# Side-chain swaps in an antibody Fv against a Corynebacterium PadR-family protein

Target, the Corynebacterium transcription regulator PadR N-terminal domain-containing protein: MTFPQPWIRAFMPTAVLRCLRDGPAHGYAIAQSLEALGFGRPKGGSLYPVLGKLEDAGFIEASWAPSESGPGRKTYAITTKGEAELADAHAMLDQLRASLLDAPTTRKDTK

Starting Fv, with heavy (H:) and light (L:) chains each numbered sequentially: VH: QVQLVQSGAEVKKPGASVKVSCKAFGYTFTRLKIHWVRQAPGQGLEWVGWIATDPGATNYAQKFQGRVTMTRDTSISTAYMELSRLRSDDTAVYYCARQRRGSGALLIWGQGTMVTVSS VL: DIQMTQSPSSVSASVGDRVTIACRASESIVFYLNWYQQRPGKAPQLLIYAASKLQSGVPSRFSGSGSGTDFTLTINSLQPEDFATYYCQQDIYSLSTFGGGTKLEIK

All structures and binding effects here are computed, and confirming them would take experiments.

1. H:D54→N removes a charge from a CDR-H2 residue that grazes target P24. The mutant's predicted grip on the target neither tightens nor loosens appreciably, so the parent sequence, the best so far, stays. The asparagine only brushes target P24 and A65, perhaps too lightly for charge to matter.

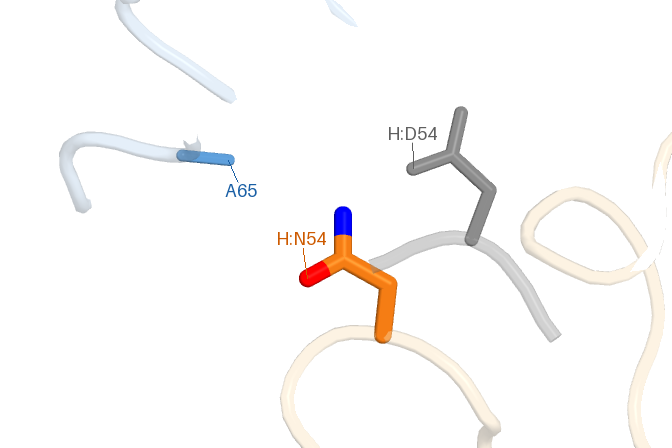
H:D54→N near target A65, with the old side chain gray, the new one orange and the target blue. In every panel, a dashed line is a polar contact in that particular model; the description keeps to bonds found in a majority of the models.

2. H:A105→G/H:L107→D/L:S96→A changes CDR-H3 and CDR-L3 residues that lack a lasting target contact. If you make these swaps, predicted binding goes down. The mutant cannot be placed reliably on the target. Direct contacts do not explain this, though added flexibility or charge might unsettle CDR-H3.

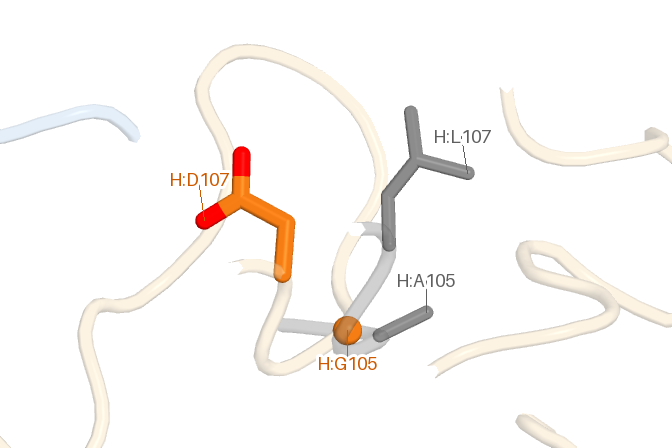
H:A105→G and H:L107→D, with no target residue close enough to draw.

3. H:G102→D adds a carboxylate where the CDR-H3 backbone hydrogen-bonds to target D22. The modelled interface is likely worse than that of the parent sequence. No clear binding mode emerges, and repulsion between the new aspartate and target D22 is a plausible cause.

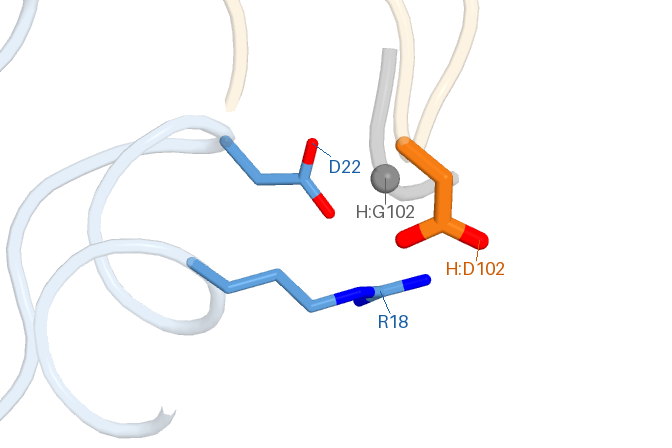
H:G102→D beside target R18 and D22.

4. H:R31→F replaces a CDR-H1 arginine that skims target D22, A29 and S33. This swap tends to leave predicted binding alone and is not kept. The phenylalanine skims only D22, suggesting a peripheral position where neither charge nor ring contributes much.

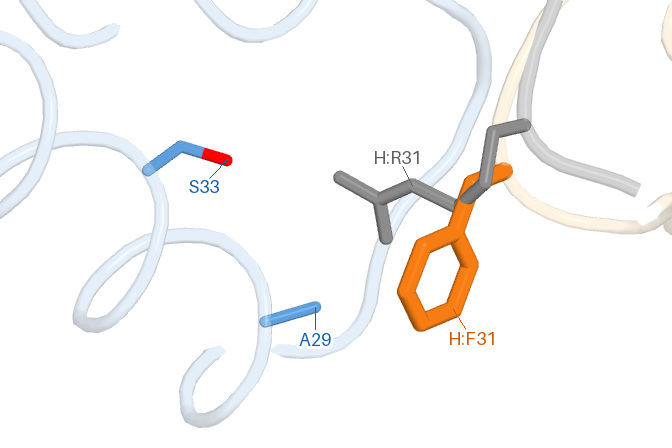
H:R31→F near target A29 and S33.

5. L:Y93→R replaces a CDR-L3 ring lying against target E83 and A84. For this mutant, the interface is predicted to bind worse. Its geometry is uncertain, but a flat ring probably covers this helix better than a flexible cation, even with an acid nearby.

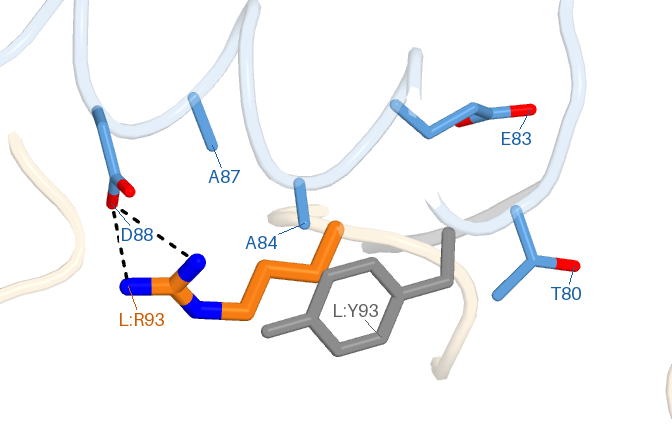
L:Y93→R with target T80, E83, A84, A87 and D88.

6. H:Q99→Y replaces a CDR-H3 glutamine that hydrogen-bonds to the backbone of target R21. The computed grip loosens. The mutant has no convincing placement, perhaps because the bulky, rigid tyrosine cannot reproduce the glutamine's bond.

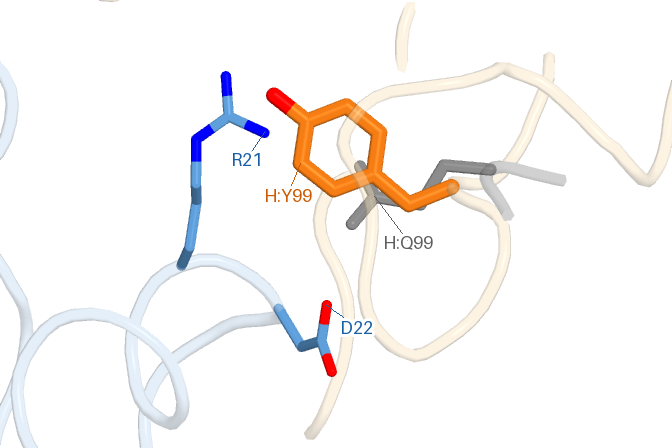
H:Q99→Y beside target R21 and D22.

7. H:R101→Q/H:G104→E/L:F31→Y alters two CDR-H3 residues that graze target D22 and R21, respectively, and a CDR-L1 ring resting on target H90. If you make all three swaps, modelled binding drops. The new contacts are unresolved. A more negative CDR-H3 may sit poorly near target D22, but no single swap can be blamed.

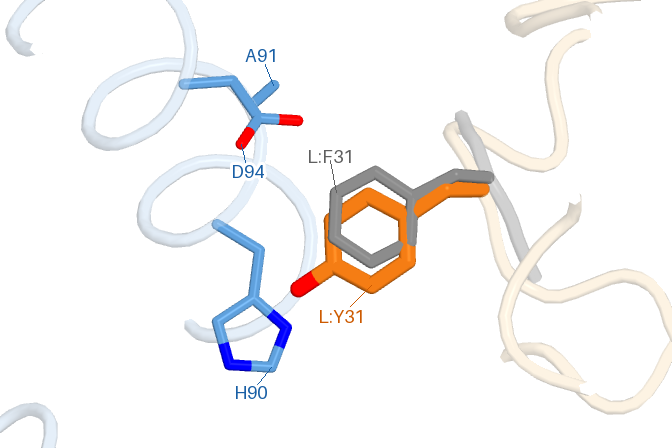
L:F31→Y overlaid on the parent's pose, with target H90, A91 and D94.

8. L:I92→P replaces a CDR-L3 isoleucine that sits against target A87. The predicted interface likely falls short of the parent sequence's. No dependable complex results; proline shortens the hydrophobic side chain and restricts the backbone, and either could disturb the loop's fit.

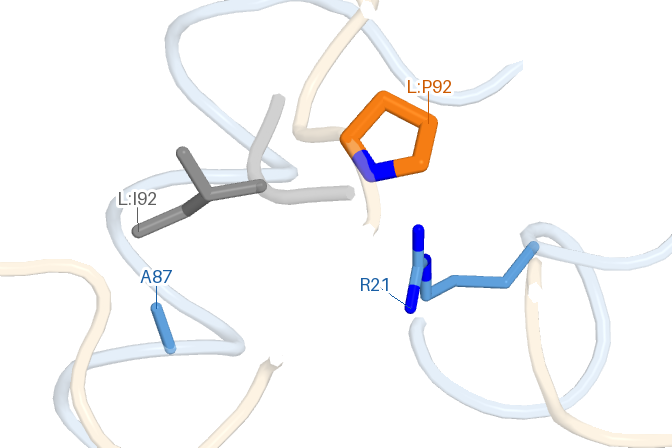
L:I92→P overlaid on the parent's pose, with target R21 and A87.

9. Consider H:Q99→T/H:S103→G/L:S94→R. In the parent, H:Q99 bonds to the backbone of target R21, H:S103 brushes target R21 and D22, and L:S94 hydrogen-bonds to target E83. The combination tends to worsen predicted binding. The Fv's placement becomes uncertain, possibly because two hydrogen-bonding residues change at once, though the effects cannot be separated here.

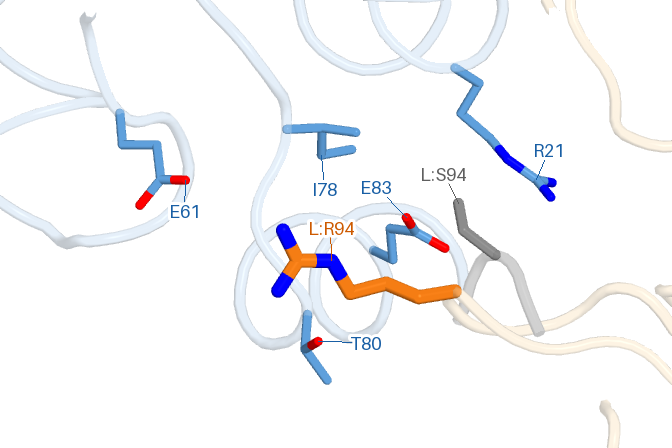
L:S94→R with target R21, E61, I78, T80 and E83.

10. L:Y32→I replaces a CDR-L1 tyrosine that packs against target R21 and A87 and hydrogen-bonds to target H90. This mutant's interface is expected to bind worse. No firm pose is found. Isoleucine has neither the broad ring nor the hydroxyl, so it probably fills neither role.

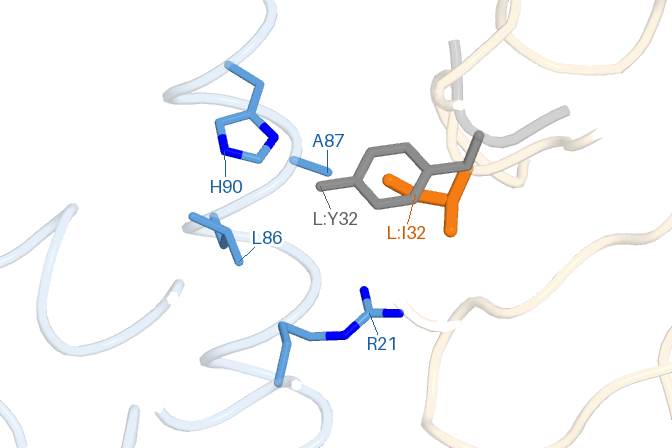
L:Y32→I among target R21, L86, A87 and H90.

11. L:V30→L lengthens a CDR-L1 side chain that touches target A91. The predicted grip slackens. The contacts cannot be read reliably, but the space against this helix may be too shallow for leucine.

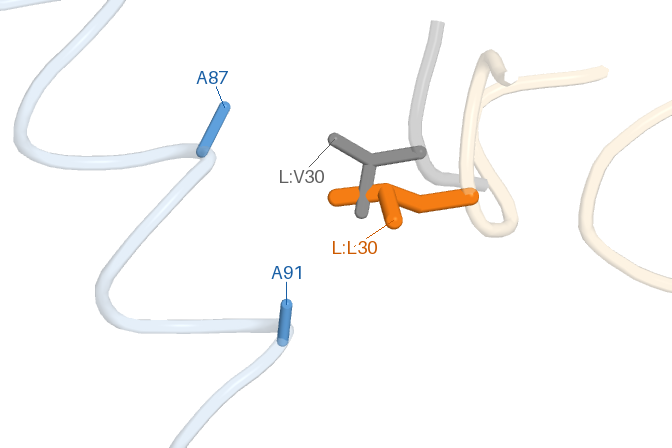
L:V30→L beside target A87 and A91.

12. L:S94→R, now alone, replaces the CDR-L3 serine bonded to target E83. If you make only this swap, computed binding falls. The pose is again unsettled, so this swap could account for the loss in mutant 9. A salt bridge looks possible on paper, but arginine is probably too long for a site that serine already reaches.

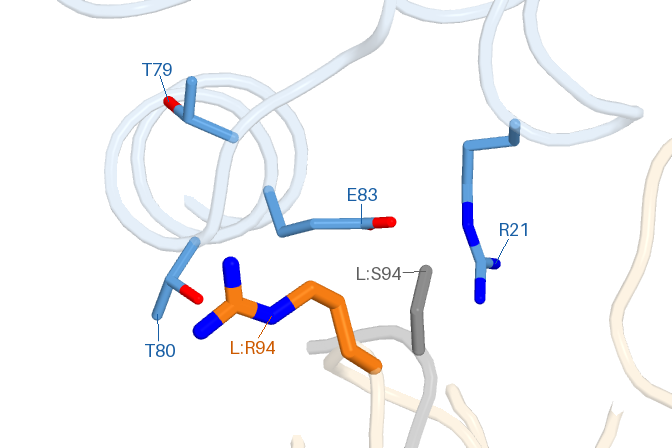
L:S94→R overlaid on the parent's pose, with target R21, T79, T80 and E83.

13. H:G56→V adds a branched side chain at a CDR-H2 position with no consistent target contact. The modelled interface is likely better than that of the parent sequence, and this mutant becomes the parent. The valine makes no lasting contact either, but neighbouring H:P55 now rests on target T75. The benefit seems indirect, perhaps from a stiffer or slightly shifted loop.

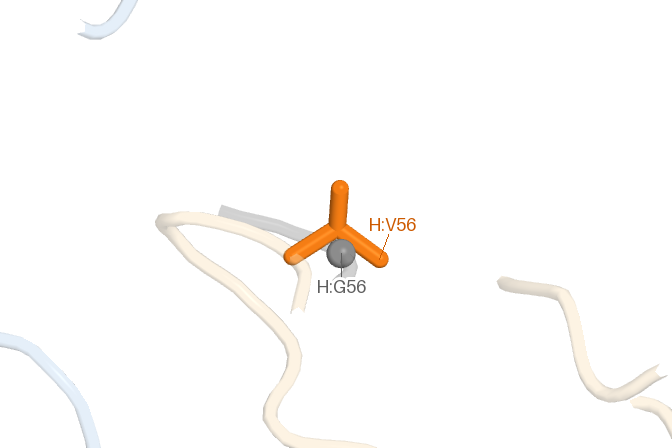
H:G56→V, with no target residue close enough to draw.

14. Consider H:P55→T/L:Y93→R/L:S94→Y. The proline lies against target P24 and T75, the tyrosine covers target E83 and A84, and the serine bonds to E83. Together the swaps worsen predicted binding sharply. No trustworthy pose remains. L:Y93→R is already unfavorable alone in mutant 5, and disturbing CDR-H2 and CDR-L3 together may compound the damage.

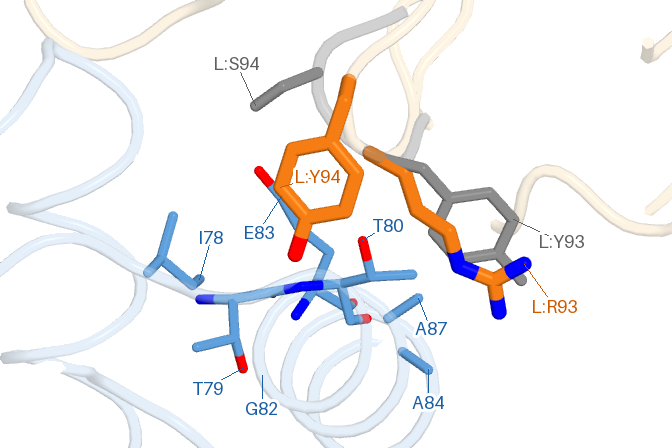
L:S94→Y and L:Y93→R overlaid on the parent's pose, with target residues including T80, E83, A84 and A87.

15. H:G102→L puts a hydrophobic side chain on the CDR-H3 residue whose backbone bonds to target D22. For this mutant, the interface is predicted to bind better, and the swap joins H:G56→V in the parent sequence. The leucine keeps that bond, adds a backbone bond to target R18, and nestles against target R18, C19 and L37. L:S94 also gains a hydrogen bond to target R21. Set beside mutant 3, this suggests room for a side chain here, with nonpolar preferred over acidic.

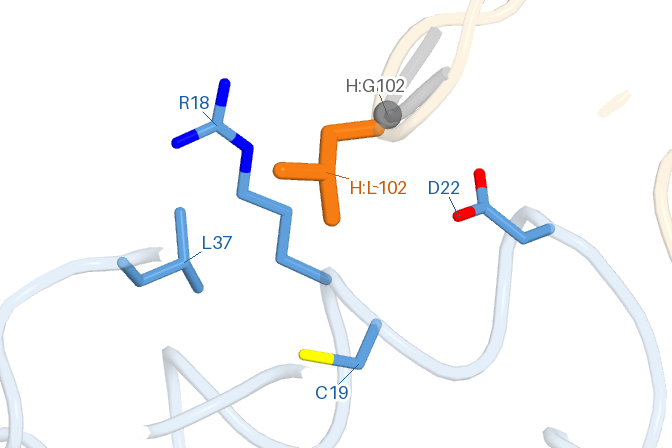
H:G102→L among target R18, C19, D22 and L37.

16. H:D54→N/H:A57→I/L:S96→A changes an aspartate that grazes target P24 and R73, plus two residues without stable contacts. The predicted grip tightens, and all three swaps are kept. H:N54 hydrogen-bonds to the backbone of target P66, H:I57 packs against target P24, and L:A96 still makes no regular contact. H:A52 also meets target P24, while H:K33 gains packing with target G23 and a backbone-to-backbone bond with target D22. H:L102 loses its packing against target R18. A closer CDR-H2 fit is the likely reason, but credit cannot be divided: H:D54→N alone changes little in the starting sequence, and the other swaps are never tested singly.

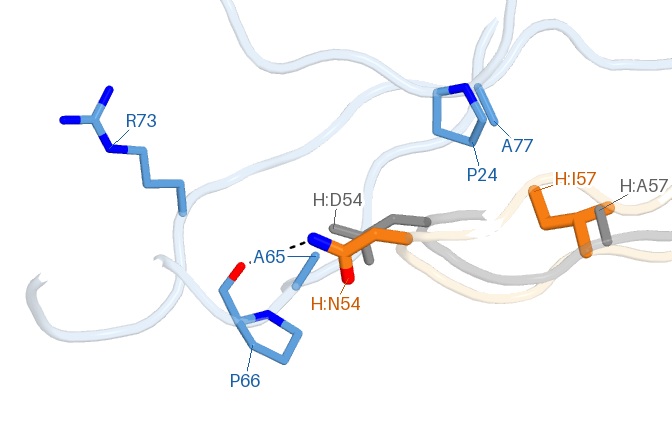
H:D54→N and H:A57→I with target P24, A65, P66, R73 and A77.

The best design is mutant 16, which carries H:D54→N/H:G56→V/H:A57→I/H:G102→L/L:S96→A. Its interface is modelled with confidence, and it is predicted to bind far better than the starting Fv.

Final sequence: VH: QVQLVQSGAEVKKPGASVKVSCKAFGYTFTRLKIHWVRQAPGQGLEWVGWIATNPVITNYAQKFQGRVTMTRDTSISTAYMELSRLRSDDTAVYYCARQRRLSGALLIWGQGTMVTVSS VL: DIQMTQSPSSVSASVGDRVTIACRASESIVFYLNWYQQRPGKAPQLLIYAASKLQSGVPSRFSGSGSGTDFTLTINSLQPEDFATYYCQQDIYSLATFGGGTKLEIK

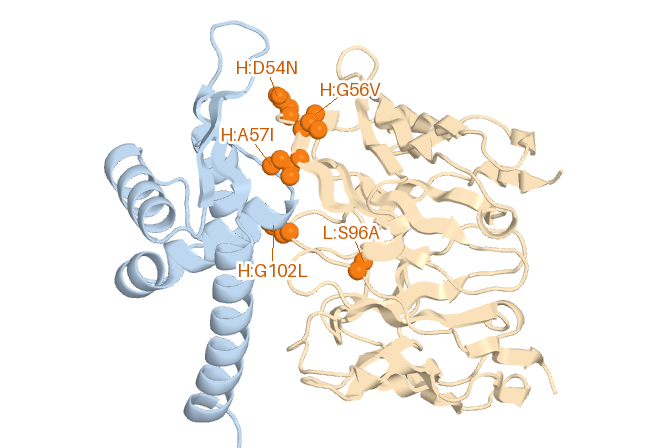
The whole final complex, with the target pale blue, the binder pale orange and side chains that differ from the start as orange spheres.

The predictions favor a binder that surrounds target R21 and D22 with hydrogen bonds, made by H:K33, H:Q99, L:S94 and the backbones of L:D91 and H:L102. Along the target helix from E83 to D94, they favor the original light-chain contacts: compact L:V30, branched L:I92, aromatic L:Y32 and L:Y93, and small, polar L:S94. L:F31 also lies on this helix, though it is never changed alone.

In the heavy chain, they favor a hydrophobic H:L102 reaching target C19 and L37, and valine over glycine at H:56, even without direct contact. The preferred CDR-H2 gathers nonpolar H:A52, H:P55 and H:I57 around target P24, with H:N54 bonding to the backbone of target P66.

They argue against aspartate at H:102, tyrosine at H:99, leucine at L:30, isoleucine at L:32 and proline at L:92. Arginine at L:93 or L:94 is also disfavored despite nearby target E83, which suggests that fit matters more there than opposite charge.